# Side-chain edits in an antibody Fv modelled against Gp182

## Sequences and site

Target, Gp182: MSSEETTGMKEIALTVLGHTNFNYSYHGSLDSYVISDPDSGKIILAVARERVLDIEKDIRARRYHFEL

Starting antibody Fv: VH: EVKLQQSGAELVKPGASVKLSCTASGFTVTDHFIHWVKQRPGQGLEWIGRIIRYLNLLKYDPKFQGKATITVDMYSNIAYLRLTSLTSEDTAVYYCGRVLSDSGGNLWGAGTTVTVSS VL: DIELTQSPSSVPVTLGESVSISCRSSTSVPLYYGKSTLYWFLQRPGQSPQLLIYYASDRLSGVSDRFSGSGSGTDFTLRISRVEAGDFGVYYCLQRYGQLATFGSGTKLEIK

The predicted pose of the binder on its target:
């Protein structure tokens, strides 16, 4: 994952999961970004690359409009 | 009109299960965090958990693990709370909510009363 | 386990007076872009809870500026100026931690 891709996924993690201390990876066979637990390796969030723009748009809205 | 409509009161026996519904109107339920909150008679609020379906994220307070199951049906636009192995401790009002900063962003159901009695 | 302890548990108040209520967290409240993930709700008698304050000090749209939230770390305060009849009920703080949320013990604001 590029530095820009990692930064974007960390923003999603902070907004949705409450912190950024996760493993970040891209699974080419699934065309998806994956957030996983650094200790267990358990997948917490998987985002299809085609869905990332929609999620980033929603995250930007949350930064300007709070959602609990 | 944007609203959350909760199902009617439930009178149930100990050991049974109950499934409470929370119907969303005027918005797509899968696009938002939907919270469930418990309030026993004369007591404070307890957060049960939240779900956001489009991210496949679901989290429970540890105290409700194994007691509560939160789901969403995207076809019907309904969020559900299922409670199992009911005891008198489960007698409470249960609220569903979506909470935003915008005007009208305080969206709550009126609550569903569950009474567990022998 | 995170505990949010509110004080006082109940406070009688005369209309027009000001009151402060406290919320203390057992652990430091996490930050989201520098803002504490600490919230204040009001539950009026017989009603569902309603958010008033988010990020410790930001008022929800439509909430009167008579409500003022402050604090950081473990200690937070909600101040209500010139209390009106619609302000009576139970106030709850709520903290986010990771994907979890925890309500405080509650403070009942009642007419004196």
């Amino acid at each position: 994952m590029s530095s820009e891709e990692t930064t974007g996924m960390k923003e999603i993690a902070l907004t949705v999961l409450g912190h950024t201390n996760f493993n970040y990876s891209y699974h080419g066979s699934l065309d998806s970004y994956v957030i996983s637990d650094p200790d267990s390796g358990k997948i917490i969030l998987a985002v299809a690359r085609e869905r990332v723009l929609d999620i980033e748009k929603d995250i930007r809205a949350r930064r300007y409009h709070f959602e609990l | 009109e944007v609203k959350l409509q909760q199902s009617g009161a439930e009178l149930v026996k100990p050991g049974a299960s109950v499934k409470l519904s929370c119907t969303a109107s005027g918005f797509t339920v899968t696009d938002h965090f939907i919270h469930w909150v418990k309030q026993r008679p004369g007591q404070g609020l307890e957060w049960i958990g939240r779900i956001i379906r489009y991210l496949n994220l679901l989290k429970y307070d540890p105290k409700f693990q194994g007691k509560a199951t939160i789901t969403v049906d995207m076809y019907s636009n309904i969020a559900y709370l299922r409670l199992t192995s009911l005891t008198s401790e489960d007698t409470a009002v249960y609220y569903c909510g979506r909470v935003l900063s915008d005007s009208g962003g305080n969206l709550w159901g009126a609550g569903t009363t569950v009474t567990v009695s022998s | 386990d995170i505990e949010l302890t509110q004080s006082p548990s109940s406070v009688p108040v005369t209309l027009g007076e000001s009151v402060s209520i406290s919320c203390r967290s057992s652990t430091s409240v996490p930050l989201y872009y520098g803002k504490s993930t600490l919230y204040w709700f009001l539950q009026r008698p017989g009603q569902s809870p309603q958010l008033l304050i988010y990020y410790a000090s930001d008022r929800l749209s439509g909430v009167s500026d008579r409500f003022s939230g402050s604090g950081s770390g473990t200690d937070f305060t909600l101040r209500i100026s010139r209390v009106e009849a619609g302000d009576f009920g139970v106030y709850y703080c709520l903290q986010r931690y990771g994907q979890l949320a925890t309500f405080g013990s509650g403070t009942k604001l009642e007419i004196k």

All structures were computed models, and all binding outcomes were predictions drawn from them rather than measurements. Numbering runs sequentially along each chain. Binder residues are labelled VH or VL, and unlabelled residues belong to the target.

The site combined a helical stretch around L14 to L17, the nearby L45 and I55, and the end of the target chain, F66, E67 and L68. In the starting model, VH CDR2 lay against V16, L17, L45 and I55, while VL CDR1 covered L14 and T15. Both chains surrounded the terminal residues. Each step was compared with the baseline, the best design up to that point.

## The VH loops and VL CDR1

Step 1 made VH I52N/L100E. VH I52 had no steady target contact, and VH L100 packed against E67. Relative to the baseline, the pair produced looser predicted binding and was dropped. The variant could not be placed reliably. A glutamate beside E67 may have been repelled, although the polar asparagine could also have contributed.

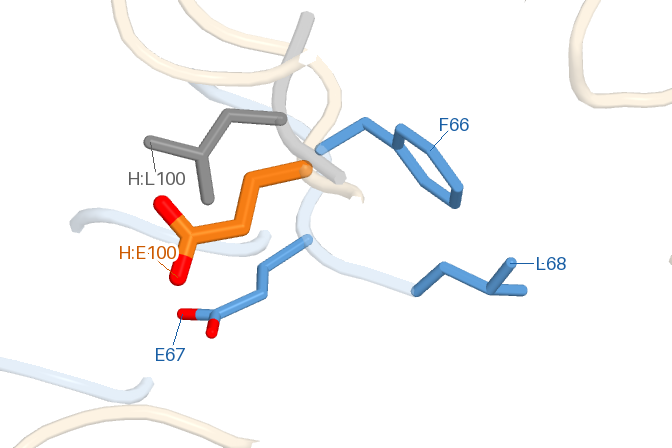
VH L100E near target F66, E67 and L68, with the variant overlaid on the earlier pose, the old side chain gray, the new one orange and target residues blue. Here and below, any dashes link polar atoms that lie close in one sampled model; the text goes by what most predictions agree on, which may be fewer bonds.

Step 2 combined VH L55V with VL L31I. VH L55 rested on V16 and I55, whereas VL L31 only grazed L14. With these edits, predicted binding weakened sharply, and the baseline stood. No dependable pose emerged. Both replacements branch close to the backbone, and the shorter valine may have failed to span the hydrophobic patch.

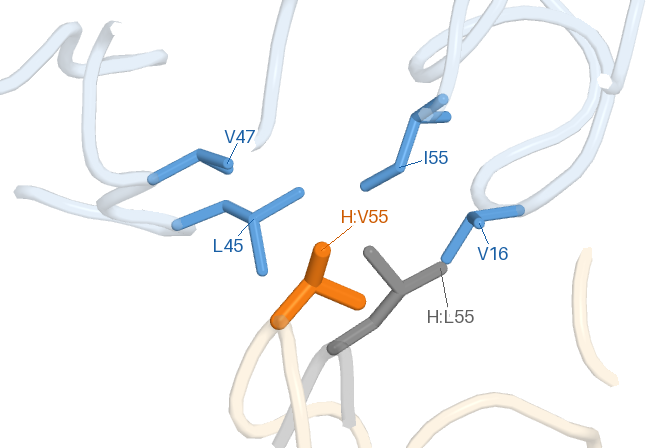
VH L55V with target V16, L45, V47 and I55.

Step 3 made VL Y39W/Y97K. VL Y39 packed against F66 and L68, and VL Y97 had no persistent contact. In this variant, modelled recognition of the target was better, and it became the baseline. VL W39 touched L68 but not F66, and VL K97 stayed clear of the target. The broader indole may have covered L68 more effectively, but the contacts alone did not explain the gain.

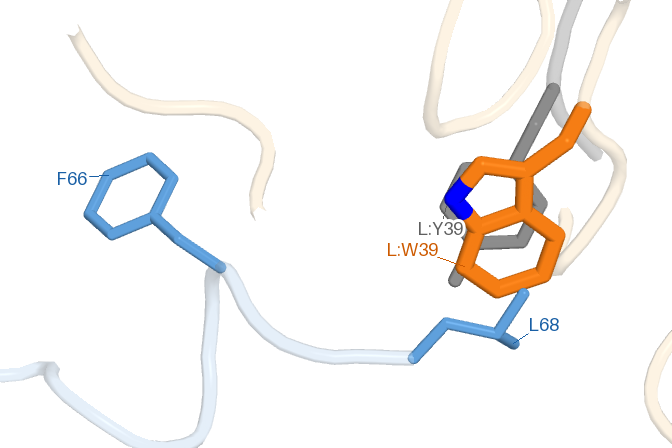
VL Y39W with target F66 and L68.

Step 4 made VH H32K/R50L. VH H32 packed against E67 and hydrogen-bonded to it, while VH R50 bonded to the V16 backbone. The edits produced much looser predicted binding than the baseline and were discarded. The model gave no trustworthy arrangement. Leucine cannot donate the arginine's hydrogen bond, and a flexible lysine, despite its complementary charge, may have substituted poorly for the histidine ring.

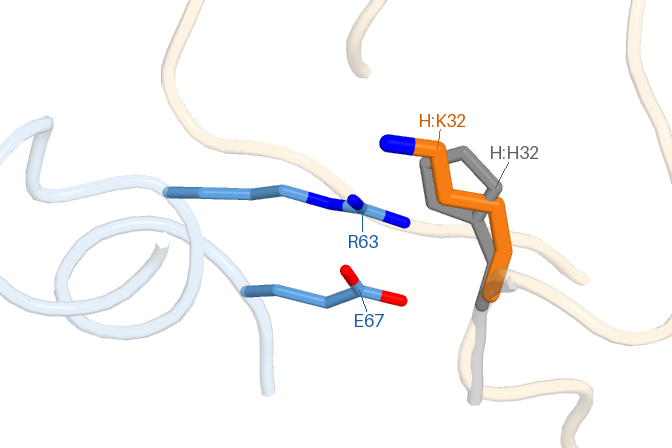
VH H32K near target R63 and E67, with the variant overlaid on the earlier pose.

## Around the target's chain end

Step 5 paired VH S101T with the reversion VL W39Y. In the baseline, VH S101 packed on F66 and bonded to its backbone through both main chain and side chain. VL W39 lay against L68. With this pair, computed binding weakened, so neither edit was kept. Both new residues retained those contacts, but VL R96 lost its hydrogen bond to the T15 backbone. The smaller aromatic ring or the added methyl group may have disturbed the fit nearby.

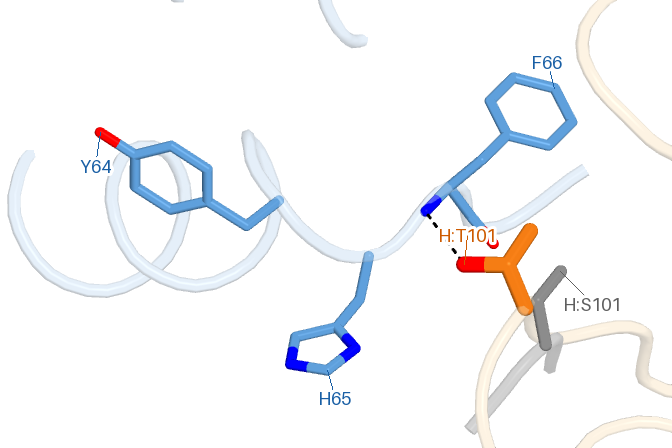
VH S101T with target Y64, H65 and F66.

Step 6 made VH H35L/S101F. VH H35 packed on L68 and hydrogen-bonded to its backbone, and VH S101 held F66 as before. Predicted recognition was far poorer in this variant, which was set aside. VH L35 still touched L68, and VH F101 spread across F66, E67 and L68, but both side-chain hydrogen bonds were gone. Extra hydrophobic contact apparently did not compensate for leaving the target's backbone groups without those partners.

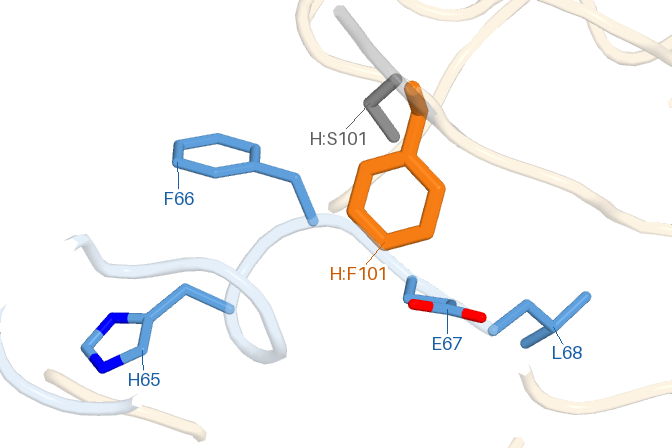
VH S101F with target H65, F66, E67 and L68.

Step 7 combined VH L100R with VL W39Y, replacing residues that packed against E67 and L68, respectively. The combination produced much looser modelled binding, leaving the baseline unchanged. No reliable pose was found, although arginine might have been expected to suit E67. Both variants that restored the tyrosine had lost ground, consistent with a preference for tryptophan, but neither isolated the reversion.

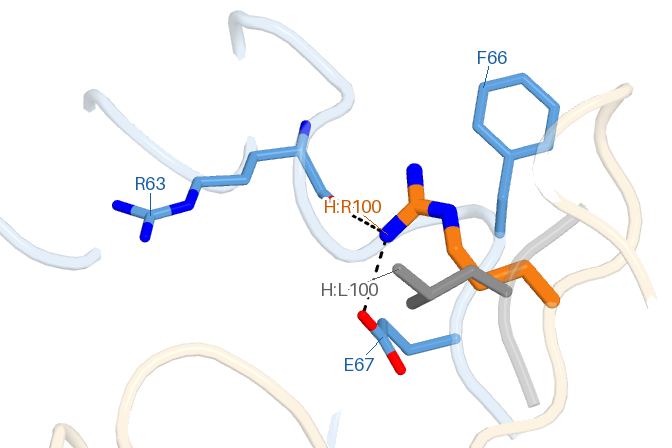
VH L100R with target R63, F66 and E67.

Step 8 made VL Y54F/Y55L. Both tyrosines had touched F66 in the starting model, but neither made steady contact in the baseline. With these edits, predicted binding held roughly steady, and they were not adopted. VL F54 remained out of contact, while VL L55 and VL W39 now packed on F66. This edge seemed tolerant of hydrophobic replacements, though the added contacts brought no evident benefit.

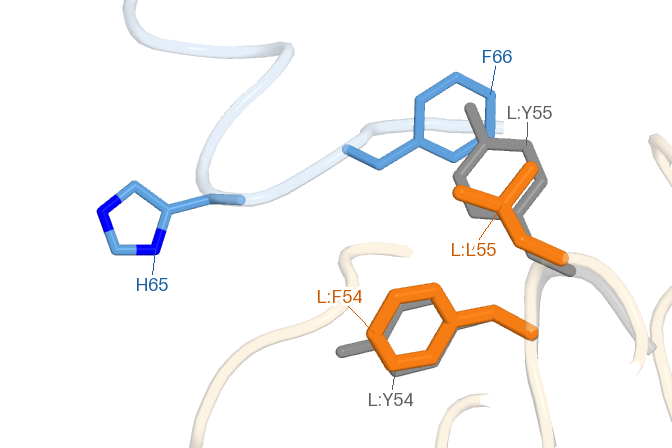
VL Y54F/Y55L with target H65 and F66.

## The CDR3 loops and their neighbours

Step 9 made VL Y54M/Q99Y. The framework residue VL Y54 had no steady contact, and VL Q99 lay against L17. In this variant, computed recognition was much poorer, and both edits were dropped. Its placement was uncertain. Because VL position 54 had accepted phenylalanine, crowding by the new tyrosine near L17 was a plausible cause, although methionine might not have been tolerated equally well.

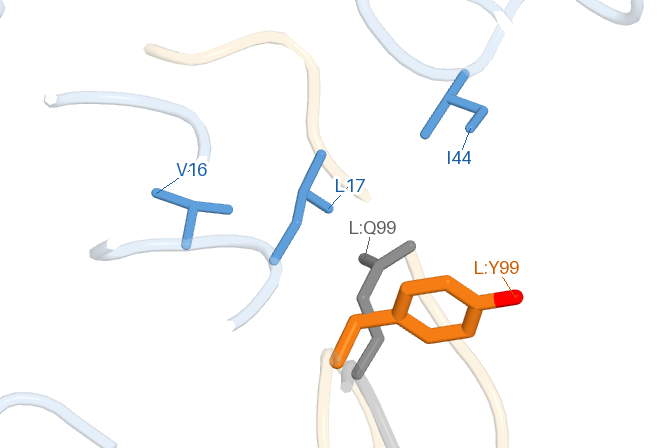
VL Q99Y with target V16, L17 and I44.

Step 10 combined VH V99T with VL Q99L. VH V99 packed on L68 and shared a backbone hydrogen bond with it, while VL Q99 touched L17. Against the baseline, the pair produced far looser predicted binding and was not retained. No convincing complex formed in the model. Threonine may have brought an unsatisfied hydroxyl beside L68. Alternatively, the two replacements of VL Q99 might both have lacked its slender, polar shape.

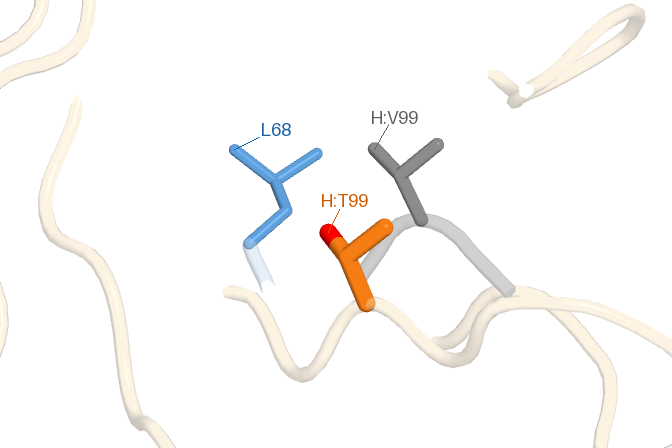
VH V99T with target L68.

Step 11 paired VH F33N with VL R96L. VH F33 packed on E67 and bonded to it through the binder backbone. VL R96 bonded to the T15 and V16 backbones and packed on L68. With these edits, modelled binding weakened greatly, and the baseline stayed. The pose could not be established. Losing either the aromatic surface or the arginine's link between two target segments could have been responsible.

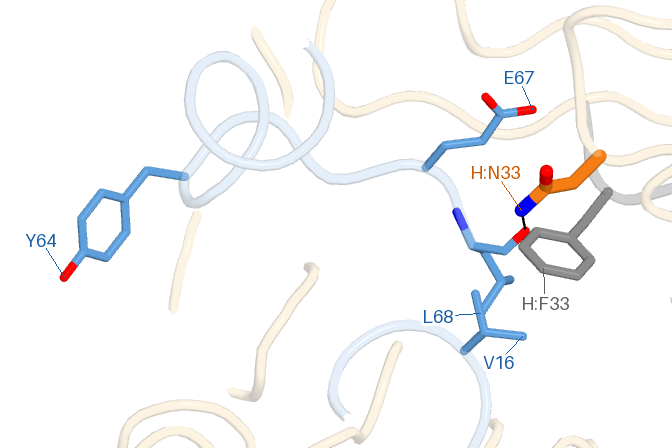
VH F33N with target V16, Y64, E67 and L68.

## The surface around target Y64 to E67

Step 12 combined VH I52L with VL A101S, at two positions without steady target contact. Predicted recognition was better in this variant, which became the baseline. The pose shifted, and VH L52, F33 and Y54 now all packed on F66, while VL S101 just brushed L68. VH H32 left E67 for H65, and VH F33 lost its backbone bond to E67. Leucine probably helped complete a hydrophobic seat for F66, which the asparagine of step 1 would have served poorly, but the serine's share was unresolved.

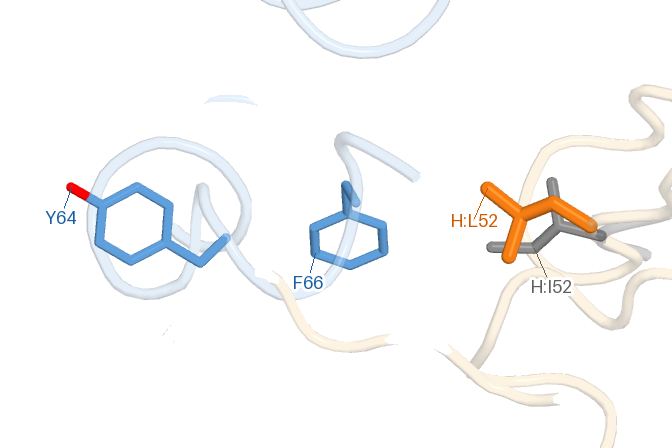
VH I52L with target Y64 and F66.

Step 13 made VL R96P/S101G. VL R96 now bonded to the T15 and E67 backbones and packed on E67, whereas VL S101 made only its glancing contact with L68. The edits produced much looser computed binding than the baseline and were discarded. No secure pose remained. Proline, like the earlier leucine, removed the arginine's hydrogen-bond donors, and proline and glycine together may also have reshaped the loop.

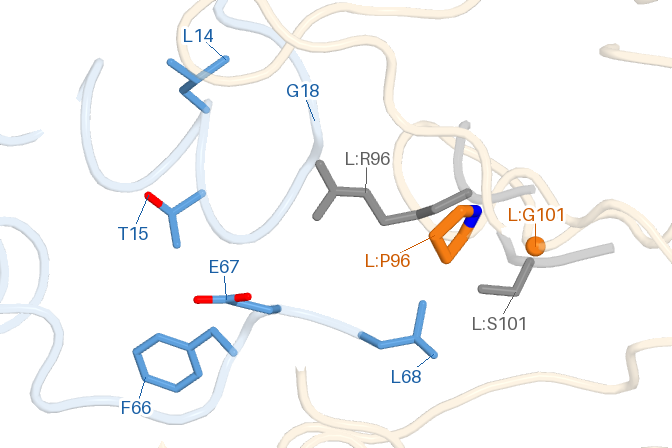
VL R96P/S101G with target L14, T15, G18, F66, E67 and L68.

Step 14 made VH Y54A/L100S. VH Y54 packed on I55 and F66 and hydrogen-bonded to D58, and VH L100 rested on H65. With this pair, predicted binding weakened markedly, so the baseline was kept. VH A54 merely grazed R51, and VH S100 had no steady contact. VH L55 exchanged V16 for L45, VH S101 lost Y64, and VL Y32 lost R63. Shortening two contacting side chains probably removed support across the interface.

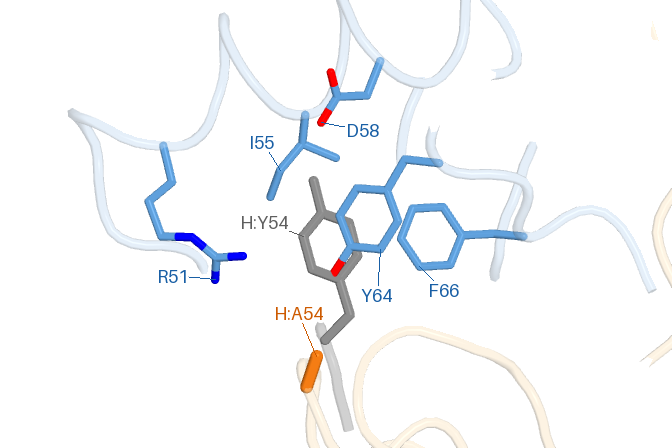
VH Y54A with target R51, I55, D58, Y64 and F66.

Step 15 made VH L100R/N106D. VH L100 packed on H65, and VH N106 had no lasting contact. In this variant, modelled recognition was better, and both edits were carried forward. VH R100 packed on Y64, VH D106 stayed off the target, and VH D31 gained a salt bridge with R62. VL Y55 lost its packing on Y64, and VL R96 its packing on E67. Arginine can lie favorably against an aromatic ring, but its opposite outcome in step 7 suggested that the pose or the accompanying edit mattered.

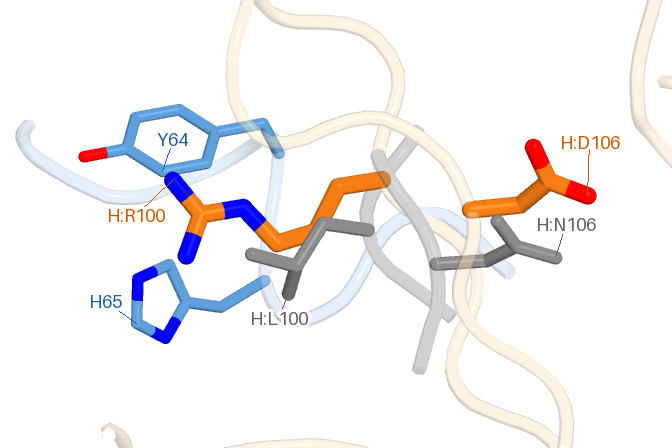
VH L100R/N106D with target Y64 and H65.

## The resulting complex

The step 15 design was the best overall, carrying VH I52L/L100R/N106D and VL Y39W/Y97K/A101S. Its interface was modelled with confidence, and its predicted binding was far better than that of the starting Fv.

Final Fv: VH: EVKLQQSGAELVKPGASVKLSCTASGFTVTDHFIHWVKQRPGQGLEWIGRILRYLNLLKYDPKFQGKATITVDMYSNIAYLRLTSLTSEDTAVYYCGRVRSDSGGDLWGAGTTVTVSS VL: DIELTQSPSSVPVTLGESVSISCRSSTSVPLYYGKSTLWWFLQRPGQSPQLLIYYASDRLSGVSDRFSGSGSGTDFTLRISRVEAGDFGVYYCLQRKGQLSTFGSGTKLEIK

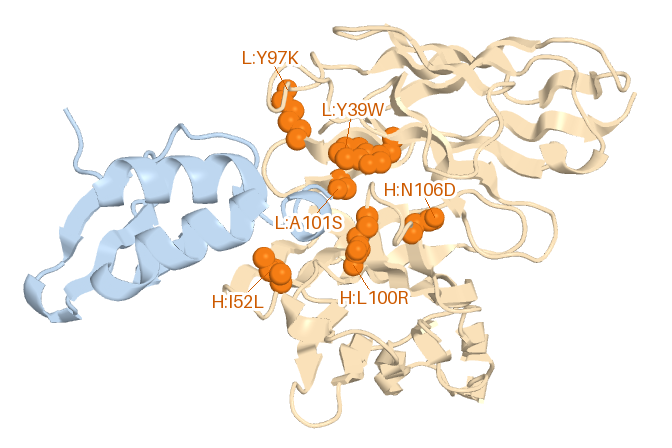
The whole final complex, with the target pale blue, the binder pale orange and side chains that differ from the start as orange spheres.

## What Gp182 asks of a binder

The predictions favored hydrophobic enclosure of the target's chain end. VH F33, L52 and Y54 cradled F66, while VH F33 and V99 and VL W39 and L94 surrounded L68. Leucines at VH 55 and 57 covered the patch formed by V16, L17, L45 and I55, with VL Q99 beside L17 and VL Y32 and Y33 over L14.

The favored designs also kept hydrogen-bond donors facing the target backbone: VH H35 at L68, VH R50 at V16, and VL R96 at T15 and E67. VH Y54 added a bond to D58, and a small hydroxyl side chain at VH 101 reached E67. In the shifted pose, arginine at VH 100 suited Y64, and the acidic VH D31 paired with R62.

The models argued against replacing those donors with nonpolar residues, shortening the VH CDR2 contacts, making the hydrophobic lining polar, or exchanging VL Q99 for tyrosine or leucine. Because every step changed two residues, these preferences remained inferences about individual positions.